The starting design is an 81-residue helical minibinder set against a bacterial thioredoxin. All structures and binding effects described here are predicted by computer, not measured at the bench.

Target sequence: MQKQQKHLPRLVDLGAGKCIPCKMMVPILDELKMEYKDKFDVVVIDVWKNRSAGRKYRIRVIPTQIFYDAAGKELYRHQGFFAKDDILKKWKELGIELD

Starting binder sequence: MSRIRREIREIIKEKIREVKENAPEYPEQALEQLEALLKALDRDEPDEDVLFSLYMARQALESPEDKEFLERLIERFERER

Predicted starting complex, target first:
């Protein structure tokens, strides 16, 4: 599975459009996507529309945020609403350089 | 279809009837996710797909009582599957 593209850590948010705490994540994820575009990727998946992703990522609660290193290894996951400052703090705790 | 799956299927059918008969009291996504769960059971989908549908039904039902009802079904499914 050698791809020449695993260069950035990745934040995957799994949620759904009708889910209120998932809606609250949208502006946070948009800000992160713009402000940290060179530090980590942000991917958003709707698991009610893409149910195979719900199985693949073994989702029990939405929203869920999964933190991956640049090699695609899962480092951490959080269930529920996750504020911007907490997301940034978690990246630093995981050893990912944001500055 | 296992015994626990058949039992859950009948329980969910009854819950769907309740939601339909009391529709104004339930969010629209509640019926959608309960029907997705019933479909997963009707199709005898793998345990992981049934579990995902159970979790999403729990998510979509807003009252604490309904969430606890789904949680008990999830616990039984995990124990008895």
């Amino acid at each position: 599975m050698q791809k020449q593209q695993k260069h950035l850590p990745r934040l995957v948010d799994l949620g759904a459009g009708k889910c209120i705490p998932c809606k609250m994540m949208v502006p946070i994820l948009d800000e992160l996507k713009m402000e940290y575009k060179d530090k980590f990727d942000v991917v958003v998946i709707d698991v009610w529309k893409n149910r195979s992703a719900g199985r693949k990522y073994r989702i029990r609660v939405i929203p869920t945020q999964i933190f991956y290193d640049a090699a695609g290894k899962e480092l951490y996951r959080h269930q529920g609403f996750f504020a911007k400052d907490d997301i940034l703090k978690k990246w630093k705790e995981l050893g990912i350089e944001l500055d | 279809m296992s015994r626990i799956r058949r039992e859950i299927r009948e329980i969910i059918k009854e819950k769907i009837r309740e939601v339909k008969e009391n529709a104004p009291e339930y969010p629209e996504q509640a019926l959608e996710q309960l029907e997705a769960l019933l479909k997963a059971l009707d199709r005898d989908e793998p345990d992981e797909d049934v579990l995902f549908s159970l979790y999403m039904a729990r998510q979509a039902l807003e009252s604490p009582e309904d969430k606890e009802f789904l949680e008990r079904l999830i616990e039984r499914f995990e124990r008895e599957r």

The binder's third helix supplies most of the interface. Its E48 and D49 meet target R55, its F52 lies against target V47, R51 and G54, and its S53 hydrogen-bonds to target R51. Further along, binder Y55, M56, R58 and Q59 engage the target loop carrying R60 and I62. Binder M56 also joins Q29 and Q33, from the second helix, around target W48, while binder E28 and E32 form salt bridges with target K18.

## Candidate 1: E28L, Q29D, R58Q

Binder E28, in a loop, pairs with target K18, Q29 rests on target W48, and binder R58 hydrogen-bonds to the backbone of target R60. Does a variant with E28L, Q29D and R58Q bind more tightly than the starting design?

No; predicted binding is far weaker, and no reliable bound arrangement emerges. Losing a salt bridge or placing a charge against tryptophan could each hurt, but the swaps cannot be judged separately.

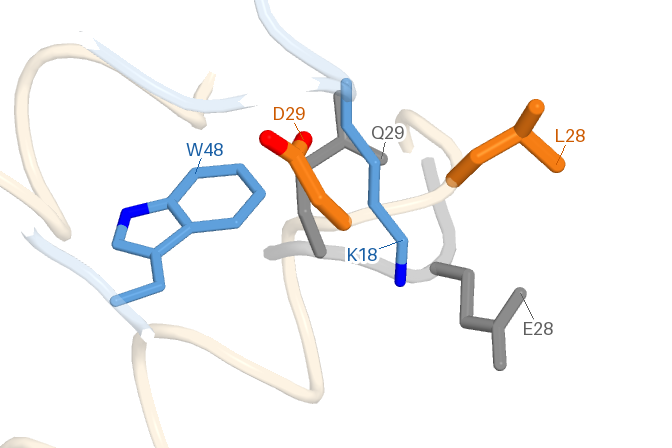
Binder swaps Q29D and E28L beside target K18 and W48, with old side chains gray, new ones orange and target residues blue. Throughout, dashed lines are the polar contacts of just the one model drawn; the text counts only contacts that most of the models share.

## Candidate 2: E48Q, D49G, Y55L

On the third helix, binder E48 and D49 lie against target R55, with D49 forming a salt bridge, while Y55 touches and hydrogen-bonds to target R60. Is binding enhanced by E48Q, D49G and Y55L?

Yes, modelled binding is enhanced, and all three swaps carry forward into the best design so far. Q48 reaches target R55 and R58, G49 only grazes target R55, and L55 stays against target R60. Binder E78, on the fourth helix, gains a salt bridge to target R60, while E28 loses its bridge to target K18. The helix may settle more comfortably among the arginines, though no single swap can take the credit here.

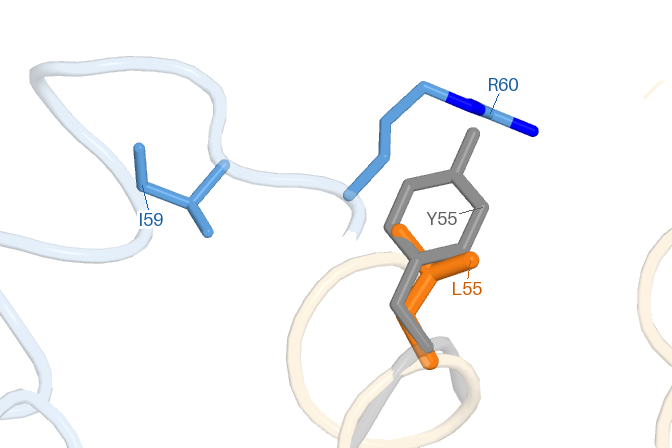
Binder swap Y55L beside target I59 and R60.

## Candidate 3: Q29E, L55R, M56F

Binder Q29 touches target W48, L55 leans on target R60, and M56 lies against target W48 and I62. Do Q29E, L55R and M56F improve binding?

No, they make predicted binding much worse, leaving the binder's placement uncertain. The new arginine may repel target R60, and a rigid ring may not fit where flexible methionine does.

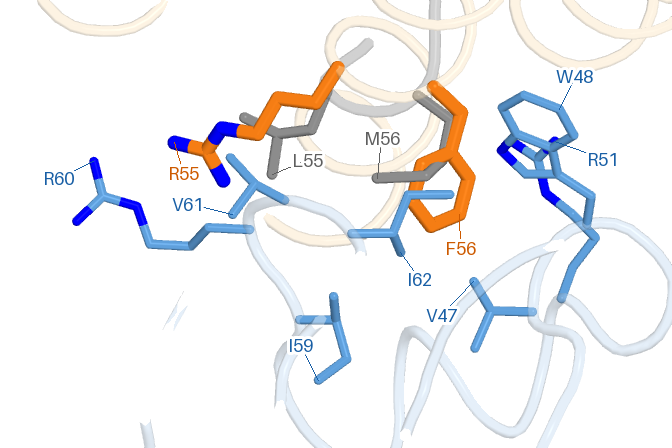
Binder swaps M56F and L55R among target residues including W48, R60 and I62.

## Candidate 4: Q48E

Binder Q48 contacts target R55 and R58. Is binding preserved, improved or reduced when Q48E restores the original glutamate?

It is predicted to be reduced. E48 only brushes target R55 and no longer reaches target R58. An acid looks like a natural partner for arginines, yet the similarly sized neutral amide apparently sits better here. Q48 stays.

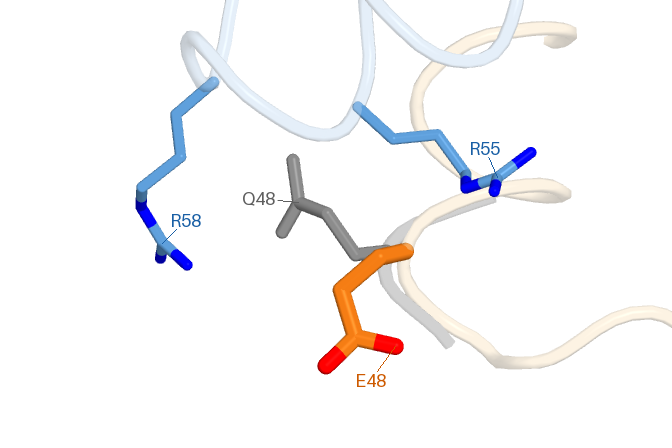
Binder swap Q48E beside target R55 and R58.

## Candidate 5: F52Y, R58A, A60L

Binder F52 nestles among target V47, R51, G54 and R55, binder R58 bonds to the backbone of target R60, and A60 touches target W48. Is a variant with F52Y, R58A and A60L worth pursuing?

No, it is expected to bind far worse, and no dependable complex forms in the prediction. Alanine's side chain cannot supply the hydrogen bond, and either enlarged residue might crowd the target.

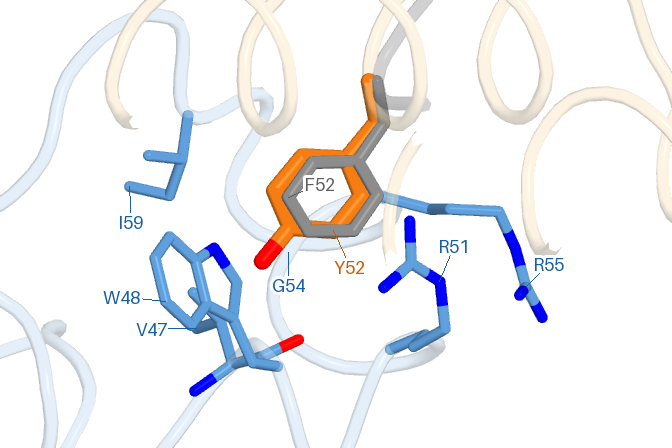
Binder swap F52Y, with the variant laid onto the earlier design's pose, near target V47, R51, G54 and R55.

## Candidate 6: R58Y

Binder R58 reaches from the third helix to hydrogen-bond with the backbone of target R60. Is R58Y bad news for binding?

Yes, computed binding suffers badly. Y58 finds no lasting contact with the target. Arginine's long, flexible chain probably delivers a hydrogen-bond donor to a spot that a stiff tyrosine cannot reach.

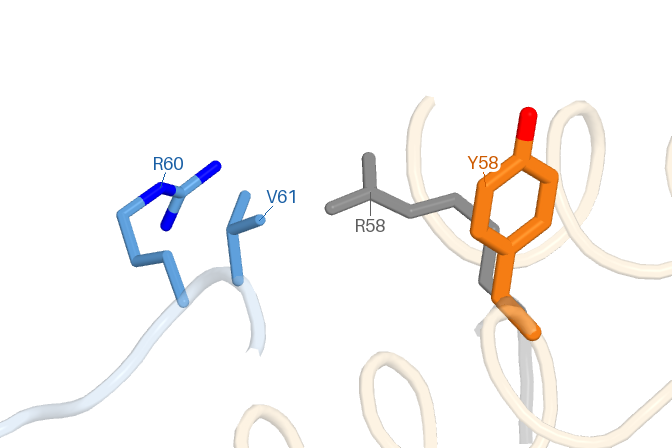
Binder swap R58Y beside target R60 and V61.

## Candidate 7: Q59N

Binder Q59 lies against target I62 and hydrogen-bonds to its backbone. Does the Q59N variant bind more tightly than the best design so far?

No; modelled binding is much weaker. N59 still touches target I62, but the hydrogen bond is gone. Asparagine carries the same amide on a chain one carbon shorter, which suggests that reach is crucial here.

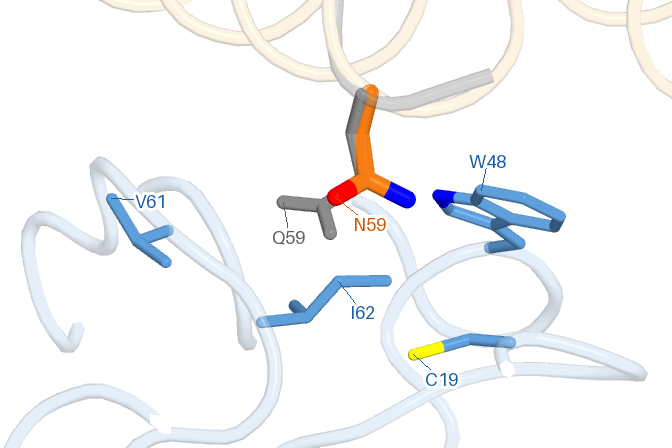
Binder swap Q59N near target C19, W48, V61 and I62.

## Candidate 8: F52Y

The ring of binder F52 sits against target V47, R51, G54 and R55. Is binding enhanced by F52Y alone?

No, predicted binding is greatly diminished. Y52 hydrogen-bonds to the backbone of target V47 and contacts target R51, G54, R55 and I59. Binder Q48 trades its packing against target R55 for a bond to that residue's backbone. These contacts do not explain the loss; perhaps burying the hydroxyl costs more than its new bond repays.

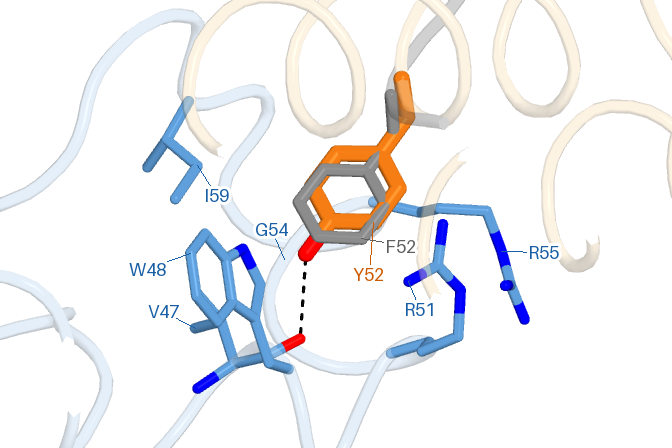
Binder swap F52Y among target V47, R51, G54, R55 and I59.

## Candidate 9: Q33E, F52T, L55W

Binder Q33 touches target W48 and hydrogen-bonds to target R51, F52 covers the patch around target G54, and L55 meets target R60. Do Q33E, F52T and L55W improve binding?

No, they make computed binding far worse, with no trustworthy placement on the target. Threonine probably leaves much of the ring's space empty, although the added charge or the bulky tryptophan may share the blame.

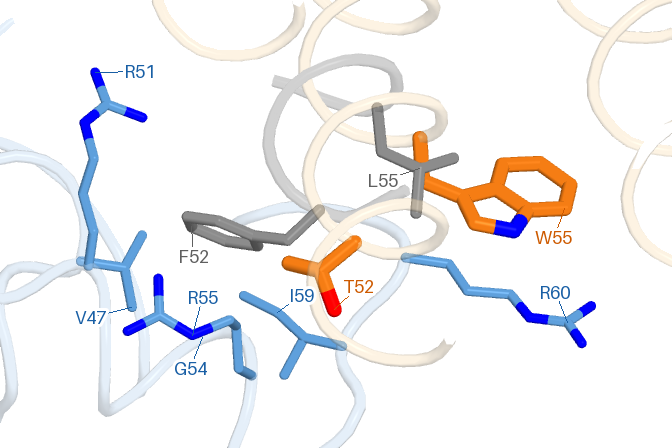
Binder swaps F52T and L55W near target V47, R51, G54 and R60.

## Candidate 10: G49W, F52Y, R58K

Binder G49 skims target R55, F52 lies across target V47, R51, G54 and R55, and binder R58 holds the backbone of target R60. Is binding preserved, improved or reduced following G49W, F52Y and R58K?

It is sharply reduced in the prediction, which settles on no clear complex. F52Y is already costly alone, so this says little about the tryptophan or lysine, except that together they do not rescue it.

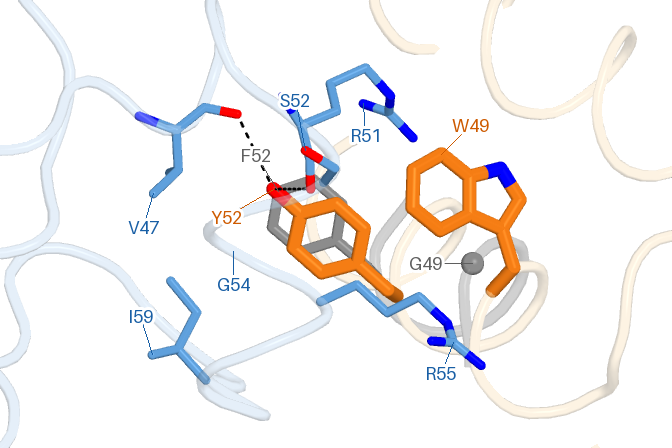
Binder swaps F52Y and G49W near target V47, R51, S52 and R55.

## Candidate 11: Q59K

Binder Q59 rests on target I62, its amide bonded to that residue's backbone. Is the Q59K variant worth pursuing?

No, it is predicted to bind much worse, and its position is unresolved. Lysine has ample length but replaces the amide with a positive charge. Taken with Q59N, this suggests that the site needs both glutamine's reach and its chemistry.

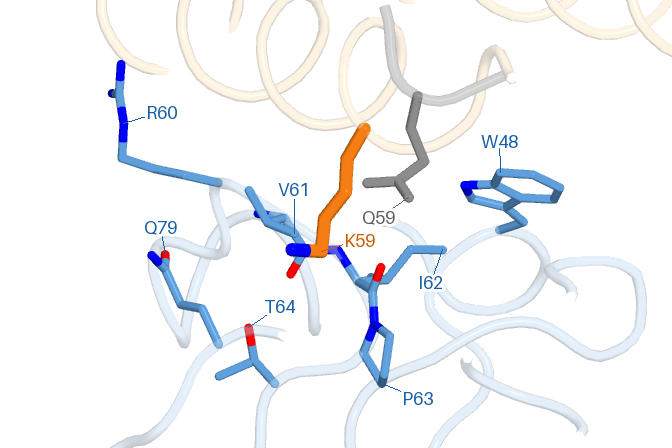
Binder swap Q59K, with the variant laid onto the earlier design's pose, near target W48, V61, I62 and P63.

## Candidate 12: L51F, L55M, E78R

Around target R60, binder L51 makes glancing contact, L55 packs closely and E78 forms a salt bridge. Are L51F, L55M and E78R bad news for binding?

Yes, modelled binding suffers. F51 has no consistent contact, M55 still lies against target R60, and R78 brings a positive charge close to that same arginine. Turning attraction into repulsion is the likeliest cause, though that swap is not tested alone.

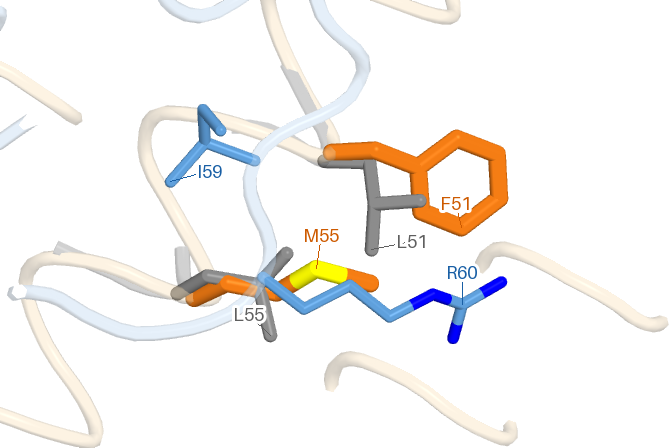
Binder swaps L55M and L51F beside target I59 and R60.

## Candidate 13: G49Y

Binder G49, lacking a side chain, makes only faint contact with target R55. Does the G49Y variant bind more tightly than the best design so far?

No; binding is expected to be far weaker. Y49 lies against target R51 and R55, so lack of contact is not the explanation. The large ring may keep the third helix from seating closely.

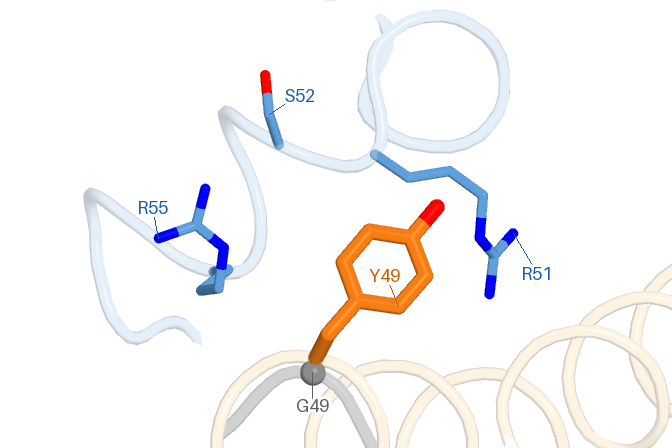
Binder swap G49Y beside target R51, S52 and R55.

## Candidate 14: Q29R, L55V, E78S

Binder Q29 leans on target W48, while L55 and E78 hold target R60 through packing and a salt bridge. Is binding enhanced by Q29R, L55V and E78S?

No, computed binding is severely diminished, with no convincing docked arrangement. Serine cannot keep the salt bridge, valine is short and poorly suited to helices, and the arginine may repel nearby target K18. Any of these could contribute.

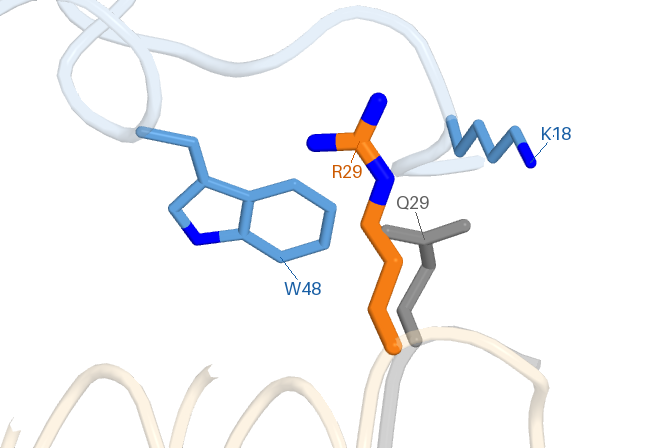
Binder swap Q29R beside target K18 and W48.

## Candidate 15: L55F

Binder L55, on the third helix, rests against target R60. Does L55F improve binding?

Yes, predicted binding improves, and this becomes the best design so far. F55 keeps the contact with target R60, binder F52 now reaches target I59, and E28 regains its salt bridge to target K18. A flat aromatic face probably suits arginine better than leucine does, offering broad packing and attraction to its charge. The original tyrosine is aromatic too, but the two rings are never compared in otherwise identical binders.

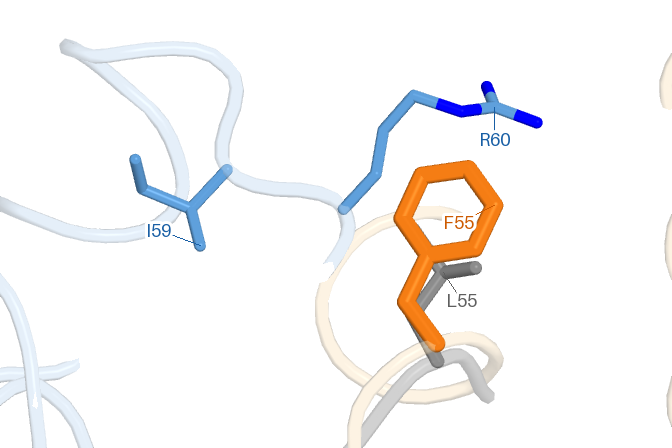
Binder swap L55F beside target I59 and R60.

## Candidate 16: F52Y

With F55 in place, binder F52 contacts target V47, R51, G54 and I59. Is binding preserved, improved or reduced following F52Y in this setting?

Modelled binding is again greatly reduced. Y52 bonds to the backbone of target V47, and binder Q59 and A60 gain contact with target W48. However, E28 loses its bridge to target K18, and Q48 its packing against target R55. A penalty in both settings suggests that the hydroxyl itself is poorly accommodated.

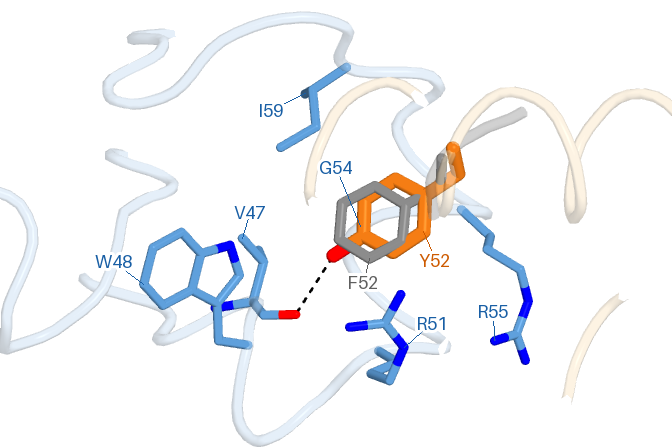
Binder swap F52Y among target V47, W48, R51, G54, R55 and I59.

## Candidate 17: Q29E, E45K, F52M

Binder Q29 now touches target K18 and W48 and hydrogen-bonds to the K18 backbone. Binder E45, in a loop, grazes target R55, and F52 covers target V47, R51, G54 and I59. Is a variant with Q29E, E45K and F52M worth pursuing?

No, it is computed to bind far worse and cannot be placed reliably. Methionine lacks the ring's flat surface, and lysine may repel target R55, but neither effect can be separated from that of Q29E.

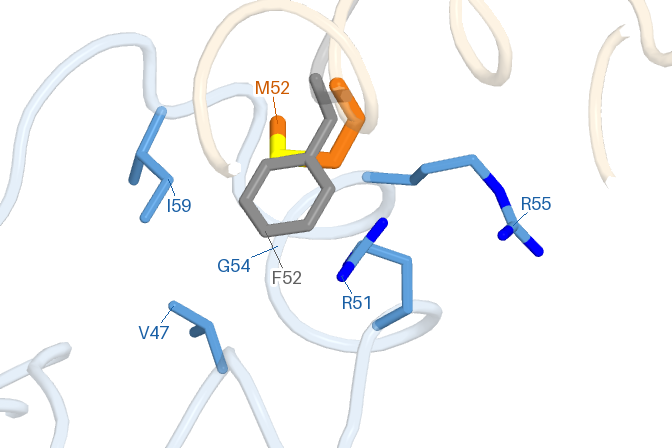
Binder swap F52M near target V47, R51, G54, R55 and I59.

## Candidate 18: F52N

Binder F52 fills the space bounded by target V47, R51, G54 and I59. Is F52N bad news for binding?

Yes, predicted binding suffers heavily, and no well-defined complex remains. Small, polar asparagine probably cannot cover the largely nonpolar surface beneath the ring.

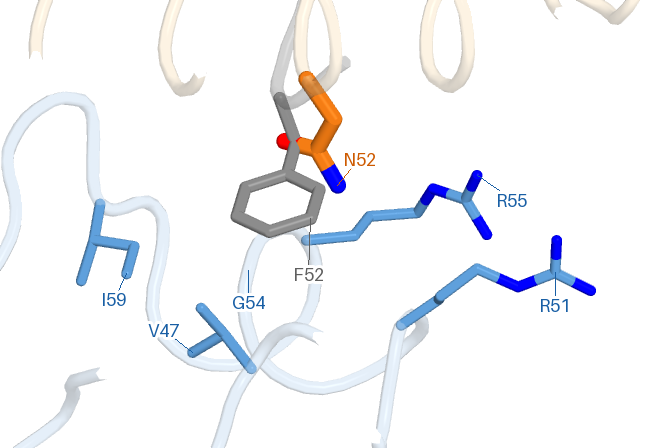
Binder swap F52N near target V47, R51, G54, R55 and I59.

## What the predictions favor

The best design overall is candidate 15, which differs from the start by E48Q, D49G and Y55F and is predicted to bind better.

Final binder sequence: MSRIRREIREIIKEKIREVKENAPEYPEQALEQLEALLKALDRDEPDQGVLFSLFMARQALESPEDKEFLERLIERFERER

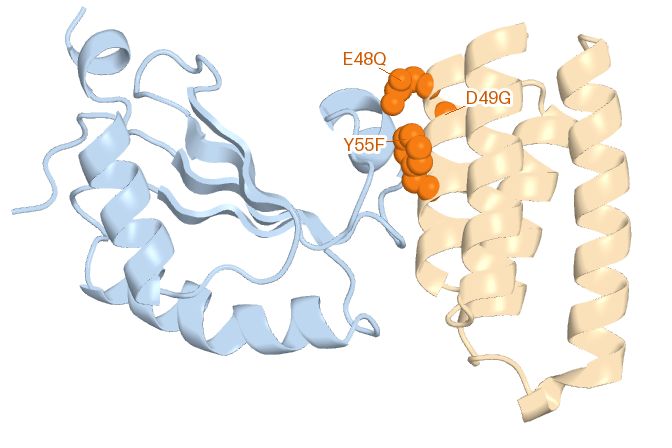
The whole final complex, with the target pale blue, the binder pale orange and the side chains that differ from the start as orange spheres.

The predictions favor an interface carried by the binder's third helix. Position 52 needs phenylalanine against target V47, R51, G54 and I59. Binder R58 and Q59 supply long polar side chains that reach the backbone of target R60 and I62. The side chain of target R60 is best served by phenylalanine at binder position 55, probably helped by glutamate at 78. Near target R55, neutral glutamine is preferred to glutamate at binder position 48, and glycine to tyrosine at 49.

Binder Q29, Q33 and M56 around target W48, S53 at target R51, and E28 and E32 at target K18 complete the modelled interface, though none is tested alone.

The predictions argue against a hydroxyl or a small polar residue at binder position 52, a bulky ring at 49, replacing the backbone-binding residues at 58 and 59, and probably adding positive charge near target R60. Extra contacts alone are a poor guide: tyrosines at 49 and 52 both add some, yet both sharply weaken predicted binding.